Mutating a minibinder against a DUF4145 domain-containing protein

The target is a DUF4145 domain-containing protein from Hyphomicrobiales.

Target sequence: MSDLFGDEMNWLDDTPSADPAIQVEYKAALGGFLVQFNALENMLADILEMSFRSLKRRDLYRGNEPFEKRLMTLELVGLALPRMHTPNFPELRSLADERNKLAYGHFDQNPYSGEYRVISRGGVARELSAAQIRALEDRALVAWNDVRSCLAFHWFDPDGSMLRRDE

Starting binder sequence: MSEEEKKFTEEVMKTEAYKEFKEKFKREGKKVHANYPEVSEEDYNDSFSIQFIVAFEQFLKEVEEELKKQ

Modelled complex:
Amino acid sequence: MSDLFGDEMNWLDDTPSADPAIQVEYKAALGGFLVQFNALENMLADILEMSFRSLKRRDLYRGNEPFEKRLMTLELVGLALPRMHTPNFPELRSLADERNKLAYGHFDQNPYSGEYRVISRGGVARELSAAQIRALEDRALVAWNDVRSCLAFHWFDPDGSMLRRDE
Amino acid sequence: MSEEEKKFTEEVMKTEAYKEFKEKFKREGKKVHANYPEVSEEDYNDSFSIQFIVAFEQFLKEVEEELKKQ
């Protein structure tokens, strides 16, 4: 038997070598962004509901609307109340697009490099690193703070009555 | 609404200021909808109609306040 046991076993040299920590980091980044985006969704829904309540038209608020319709309706609220400070709607729409790619895309990890790509429903593949997903989380947090600050300056009630649910 | 309020509203709706307000609000609403292709025309019209009522009520208040300053 040769000293080259590896010669008879060289076909085993083609095993995947990706660092397992890459997947752990990727999952953490994905979870962080999706949780932060969900917080943004919930805040937009709450602010929209409070807007209808302050207008004495809570009866017109509809829960369970798609995020895009809620966002459009909030933008239309800004037309109806011209003094309302305008959130960054282009950024909010962009974040929604990114969330949809991650929620409905197919993830594929290279077994040798460990790098991830997201394949859209149209089959277009895009490499998307954990660092890029963490940057999306940071953008979502900034957007969350922006929306909260903008609306607080325009609709904040010193007594807090607008923030109470008394329906 | 009182008869006085109905008459005020009707007179405001005859003004060029109201016609300009209405057309501007329609234009701006359509620009908003253009950014949301996923939202149907029916859903847009529903949301727009509600917000127009609110905007018109605010417009009437602003007209009334302007007249009090004169």
């Amino acid at each position: 038997m040769s000293d080259l046991f590896g010669d008879e076993m060289n076909w085993l040299d083609d095993t995947p070598s990706a660092d397992p920590a890459i997947q752990v980091e990727y999952k953490a980044a994905l979870g962080g962004f999706l949780v932060q985006f969900n917080a943004l969704e919930n805040m937009l829904a709450d602010i929209l509901e409070m807007s209808f309540r302050s207008l004495k038209r809570r009866d017109l608020y509809r829960g369970n609307e798609p995020f895009e319709k809620r966002l459009m309706t909030l933008e239309l609220v800004g037309l109806a109340l011209p003094r309302m400070h305008t959130p960054n709607f282009p950024e909010l729409r962009s974040l929604a697009d990114e969330r949809n790619k991650l929620a409905y895309g197919h993830f594929d990890q290279n077994p040798y490099s460990g790098e991830y790509r997201v394949i859209s429903r149209g089959g277009v593949a895009r490499e998307l690193s954990a660092a890029q997903i963490r940057a999306l989380e940071d953008r979502a947090l900034v957007a969350w703070n922006d929306v909260r600050s903008c609306l607080a300056f325009h609709w904040f009630d010193p007594d807090g009555s607008m923030l109470r649910r008394d329906e | 609404m009182s008869e006085e309020e109905k008459k005020f509203t009707e007179e405001v709706m005859k003004t060029e200021a109201y016609k300009e307000f209405k057309e501007k609000f329609k234009r701006e609403g359509k620009k908003v909808h253009a950014n949301y292709p996923e939202v149907s025309e029916e859903d847009y019209n529903d949301s727009f109609s509600i917000q127009f009522i609110v905007a018109f009520e605010q417009f009437l208040k602003e007209v009334e306040e302007e007249l009090k300053k004169q």

All structures here are computed, and every effect on binding is a prediction drawn from them that no experiment has tested.

1. The mutation Y44I is predicted to weaken binding greatly relative to the starting design, which serves as the template. In the binder's third helix, Tyr44 rests against target Met72 and Leu76, whereas isoleucine keeps only Met72. The shorter, branched side chain probably cannot cover this hydrophobic patch as the ring does. Tyr44 is retained.

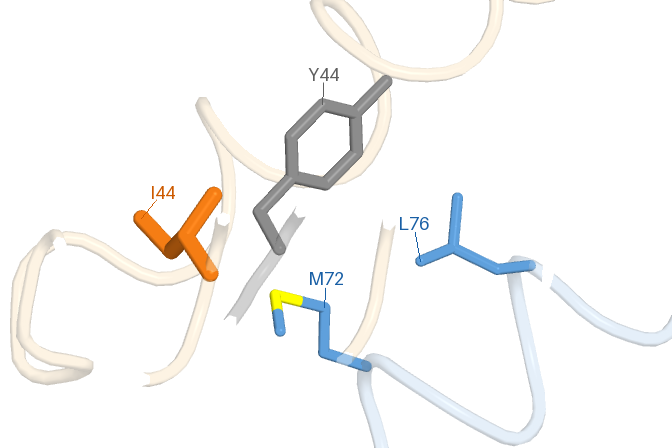
Y44I beside target Met72 and Leu76, with the old side chain gray, the new one orange and target residues blue. Only one of the repeated predictions is pictured each time, with dashes for its possible hydrogen bonds; the discussion ignores those that don't recur across predictions.

2. With D43Q, predicted binding is essentially unchanged. Asp43, in the binder's third helix, forms a salt bridge with target Lys69. Neutral glutamine gives up the charge pairing but still lies against the lysine, suggesting that this bridge contributes little. The template stays as it is.

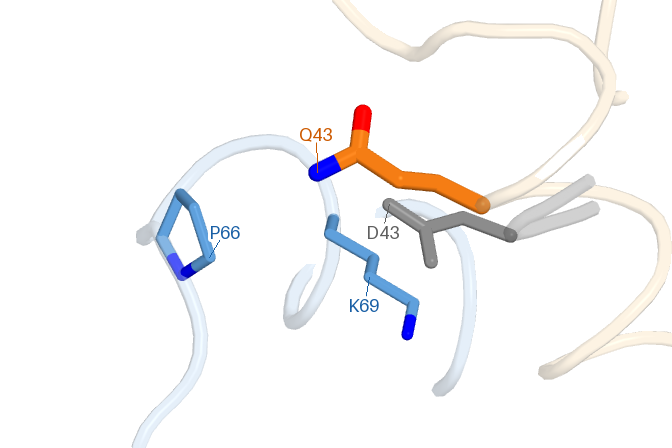
D43Q with target Pro66 and Lys69.

3. Combining N35Q and Q58K makes little difference to predicted binding. Asn35, in the binder's second helix, touches target Arg93, and the longer glutamine adds a hydrogen bond to it. Binder residue 58 only grazes target Ala80 as either glutamine or lysine. The new bond brings no net gain in this pairing, and neither mutation is kept.

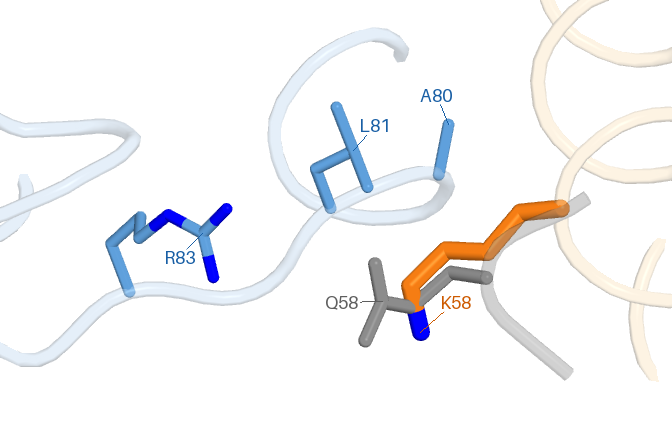
Q58K with target Ala80, Leu81 and Arg83.

4. For E28D with Y36K, predicted binding is much weaker, and no reliable bound arrangement emerges. In the template, Glu28 of the second helix leans on target Leu79. Tyr36, in the following loop, contacts target Glu68, Leu71, Met72 and Arg93, and hydrogen-bonds to Glu75 and Arg93. Losing a ring that suits both nonpolar and polar neighbors is a plausible cause, but shortening residue 28 may also matter. Both mutations are dropped.

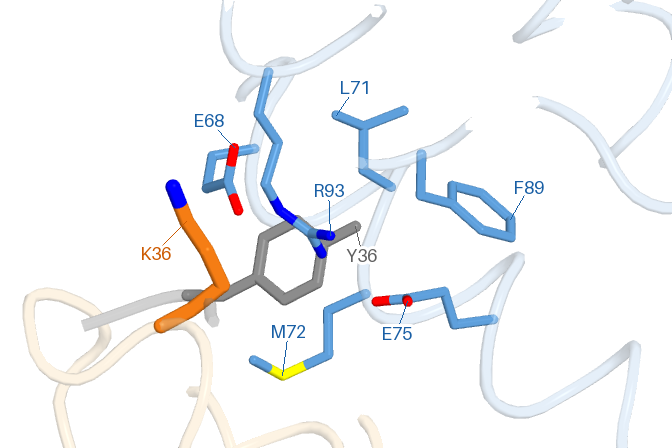
Y36K with target Glu68, Leu71, Met72, Glu75, Phe89 and Arg93.

5. V32I leaves predicted binding about level with the template. Val32, in the binder's second helix, sits against target Glu75, Leu76 and Leu79, and isoleucine meets the same residues. The site appears to accommodate an extra methylene group without rewarding it, so valine remains.

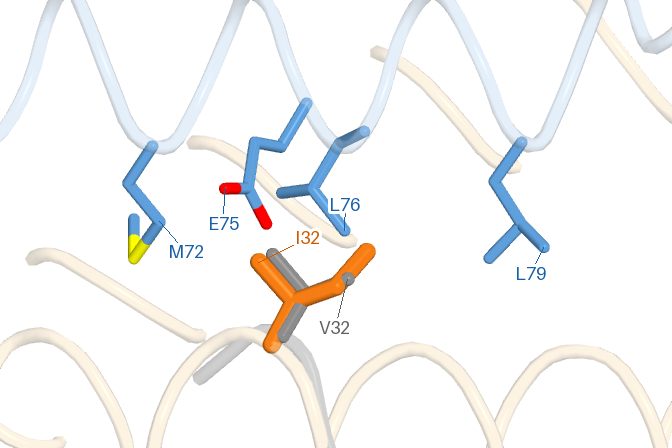
V32I with target Met72, Glu75, Leu76 and Leu79.

6. The candidate carrying E38P and D43Q shows no appreciable change in predicted binding. Proline in the binder's loop removes a negative charge near target Glu68 while preserving contact with it, and Gln43 again forgoes the salt bridge to target Lys69. Since D43Q alone is neutral, relieving the repulsion seems to be worth little. Neither mutation is adopted.

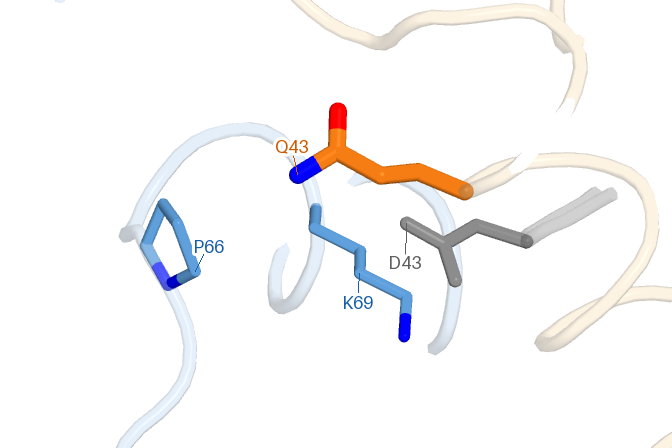
D43Q, from the paired candidate, with target Pro66 and Lys69.

7. Together, G29W and Y36H are predicted to weaken binding severely. The complex cannot be modeled with confidence, so any explanation rests on the template. There, binder Gly29 lies just within reach of target Leu76 and Leu79, where tryptophan might not fit. Histidine at 36 is aromatic but lacks the length and hydroxyl that let tyrosine bond to target Glu75 and Arg93. Either mutation could be responsible, and both are discarded.

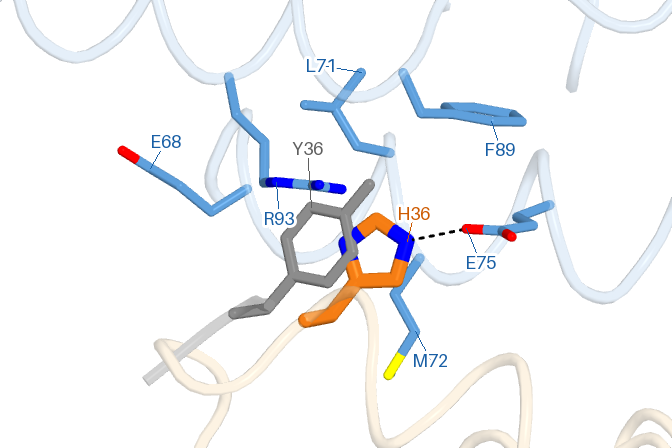
Y36H with target Glu68, Leu71, Met72, Glu75, Phe89 and Arg93.

8. Predicted binding holds steady with S47A. Ser47, in the binder's third helix, hydrogen-bonds to target Thr73, while alanine only brushes Lys69, Met72, Thr73 and Leu76. The bond appears dispensable, perhaps because a hydroxyl gives up favorable contacts with water to form it. The template keeps serine.

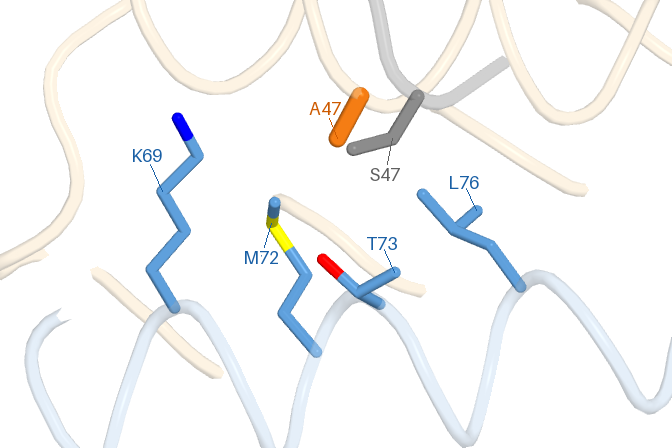
S47A with target Lys69, Met72, Thr73 and Leu76.

9. I50V has no clear effect on predicted binding. Ile50 of the binder's third helix meets target Phe52 and Leu60, and the smaller valine still reaches both. Either branched hydrophobic residue seems adequate for this nonpolar surface, and the template is unchanged.

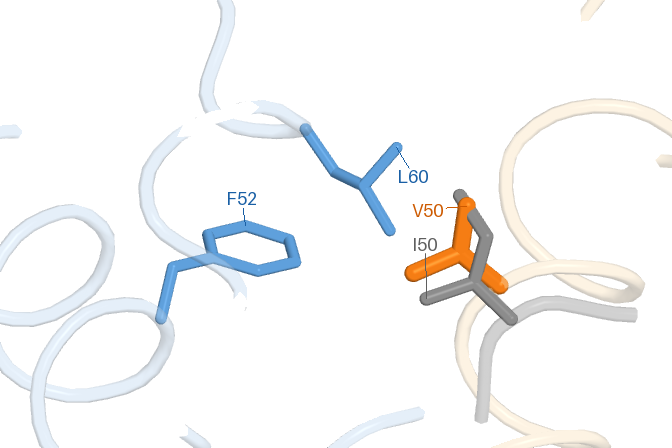
I50V with target Phe52 and Leu60.

10. E28F is predicted to weaken binding. Both glutamate and phenylalanine at this binder position touch target Leu79, so the ring gains no new partner despite its greater hydrophobicity. Binder Val54 loses contact with target Ala80, but that also happens with the neutral S47A. The contacts therefore do not explain the decline. Glu28 stays.

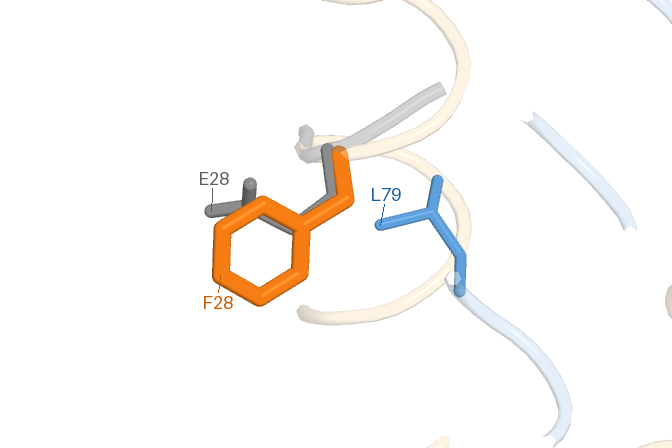
E28F with target Leu79.

11. With T9A and K26E, predicted binding is stronger. Neither position, in the binder's first and second helices respectively, touches the target consistently before or after mutation. Elsewhere, binder Ile50 gains contact with target Arg62 and binder Ile53 with target Leu60, while binder Val54 and Ala55 lose target Ala80. The benefit may be indirect, through helix stability or overall charge, and cannot be assigned to either mutation alone. This candidate becomes the template.

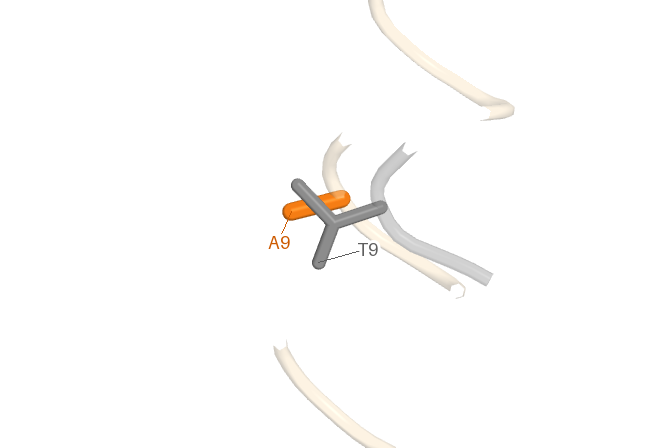
T9A, with the old binder laid onto the new pose and no target residue close enough to draw.

12. Pairing Y36K with E38D makes predicted binding far weaker than that of the new template, with no dependable model of the complex. Aspartate preserves the charge that binder Glu38 holds near target Glu68. Lysine removes the ring that lies on target Leu71 and Met72, along with the hydroxyl, and would bring a positive charge near target Arg93. Every candidate so far that replaces Tyr36 fares badly, which implicates the tyrosine, although each carries a second mutation. The pair is not kept.

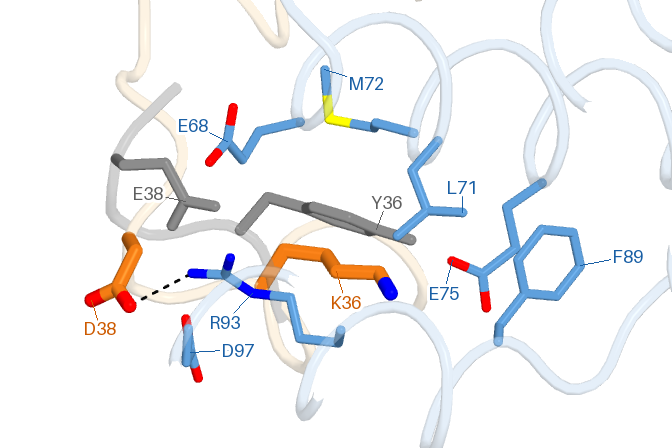
Y36K and E38D with target Glu68, Leu71, Met72, Glu75, Phe89, Arg93 and Asp97.

13. V32N with Y44W is predicted to weaken binding sharply. Binder Asn32 keeps valine's contact with target Leu76 and forms hydrogen bonds to target Glu75 and the backbone of Met72. Binder Trp44 touches Met72 but loses Leu76, just as isoleucine does, so a larger ring does not guarantee better coverage. That loss, the cost of burying a polar amide, or both may outweigh the new bonds. The template stands.

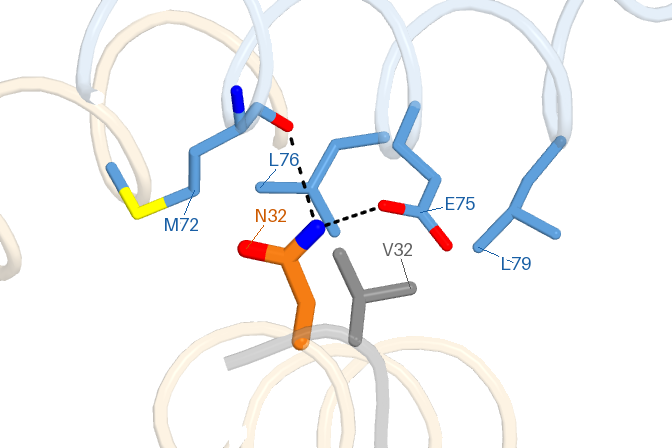
V32N with target Met72, Glu75, Leu76 and Leu79.

14. Predicted binding is weaker with V32K. Binder Lys32 retains valine's contacts with target Glu75 and Leu76, reaches Leu79 and adds a salt bridge to Glu75. Given that isoleucine is tolerated, a likely explanation is that shielding a charged, flexible side chain from water beside these leucines costs more than the bridge returns. Val32 is retained.

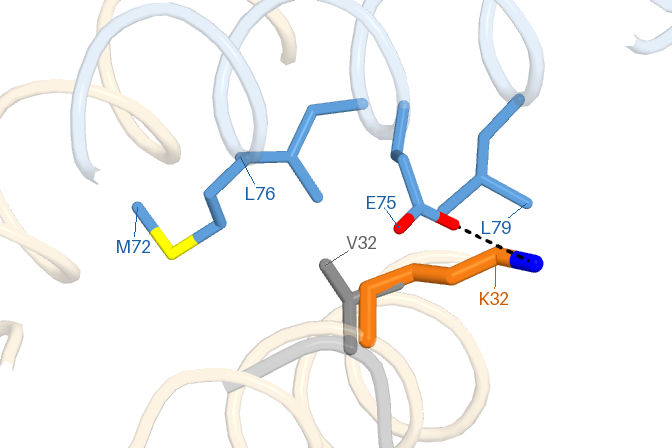
V32K with target Met72, Glu75, Leu76 and Leu79.

15. Q51A is predicted to strengthen binding. In the template's third helix, Gln51 touches target Leu76, whereas the smaller alanine touches both Leu76 and Val77. Binder Ser47 gains a hydrogen bond to target Lys69 and contact with Thr73, and binder Val32 reaches target Leu79, although binder Asp43 loses its salt bridge. Removing a long polar side chain probably lets the helix settle more snugly on this nonpolar surface. The candidate becomes the template.

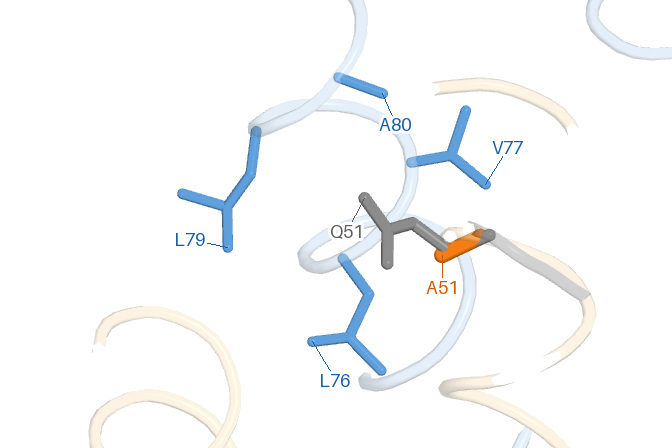
Q51A with target Leu76, Val77, Leu79 and Ala80.

16. E38S with D46E leaves predicted binding much the same. Serine removes a binder charge near target Glu68 and Asp97. In the third helix, binder Asp46 forms salt bridges with target Arg62 and Lys69; glutamate keeps only the latter and remains near the like-charged Glu65. Binder Asp43 regains its bridge to Lys69 as Ser47 loses its bond there. These exchanges may offset one another or simply be minor, and neither mutation is adopted.

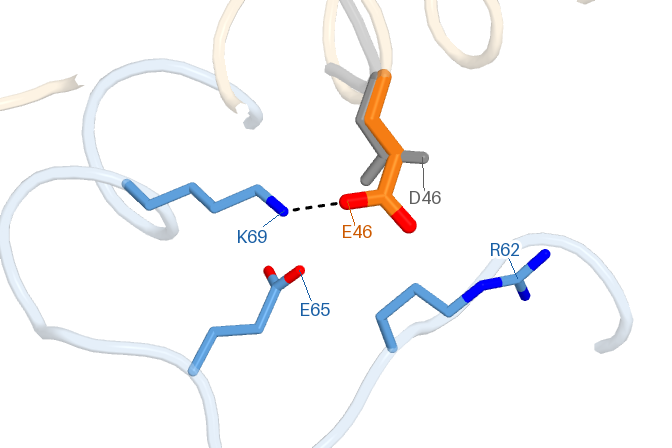
D46E with target Arg62, Glu65 and Lys69.

The best design is candidate 15, which carries T9A, K26E and Q51A. Its interface is modeled with confidence, and its predicted binding is much stronger than that of the starting design.

Final binder sequence: MSEEEKKFAEEVMKTEAYKEFKEKFEREGKKVHANYPEVSEEDYNDSFSIAFIVAFEQFLKEVEEELKKQ

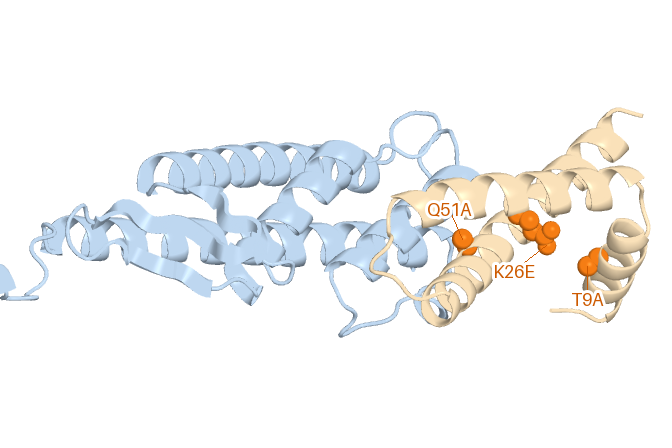
The final complex, with the target pale blue, the binder pale orange and side chains that differ from the start shown as orange spheres.

The predictions favor a binder that closely covers the target helix bearing Met72, Leu76, Val77 and Leu79. That means tyrosine at binder position 44 to span Met72 and Leu76, valine or isoleucine at 32, and a small alanine at 51. Tyrosine also appears important at 36, where it lies on target Leu71 and Met72 and hydrogen-bonds to Glu75, though it is never replaced on its own. At binder position 50, isoleucine or valine suits target Phe52 and Leu60. Ala9 and Glu26 are favored as a pair, away from the interface.

The polar contacts of binder residues 43 and 47 and the charge at 38 appear to matter less. The changes to avoid are lysine at 32, isoleucine at 44 and phenylalanine at 28, and, less certainly, asparagine at 32, tryptophan at 29 or 44, and any loss of Tyr36. On this target, the predictions reward a close nonpolar fit more than added hydrogen bonds or salt bridges.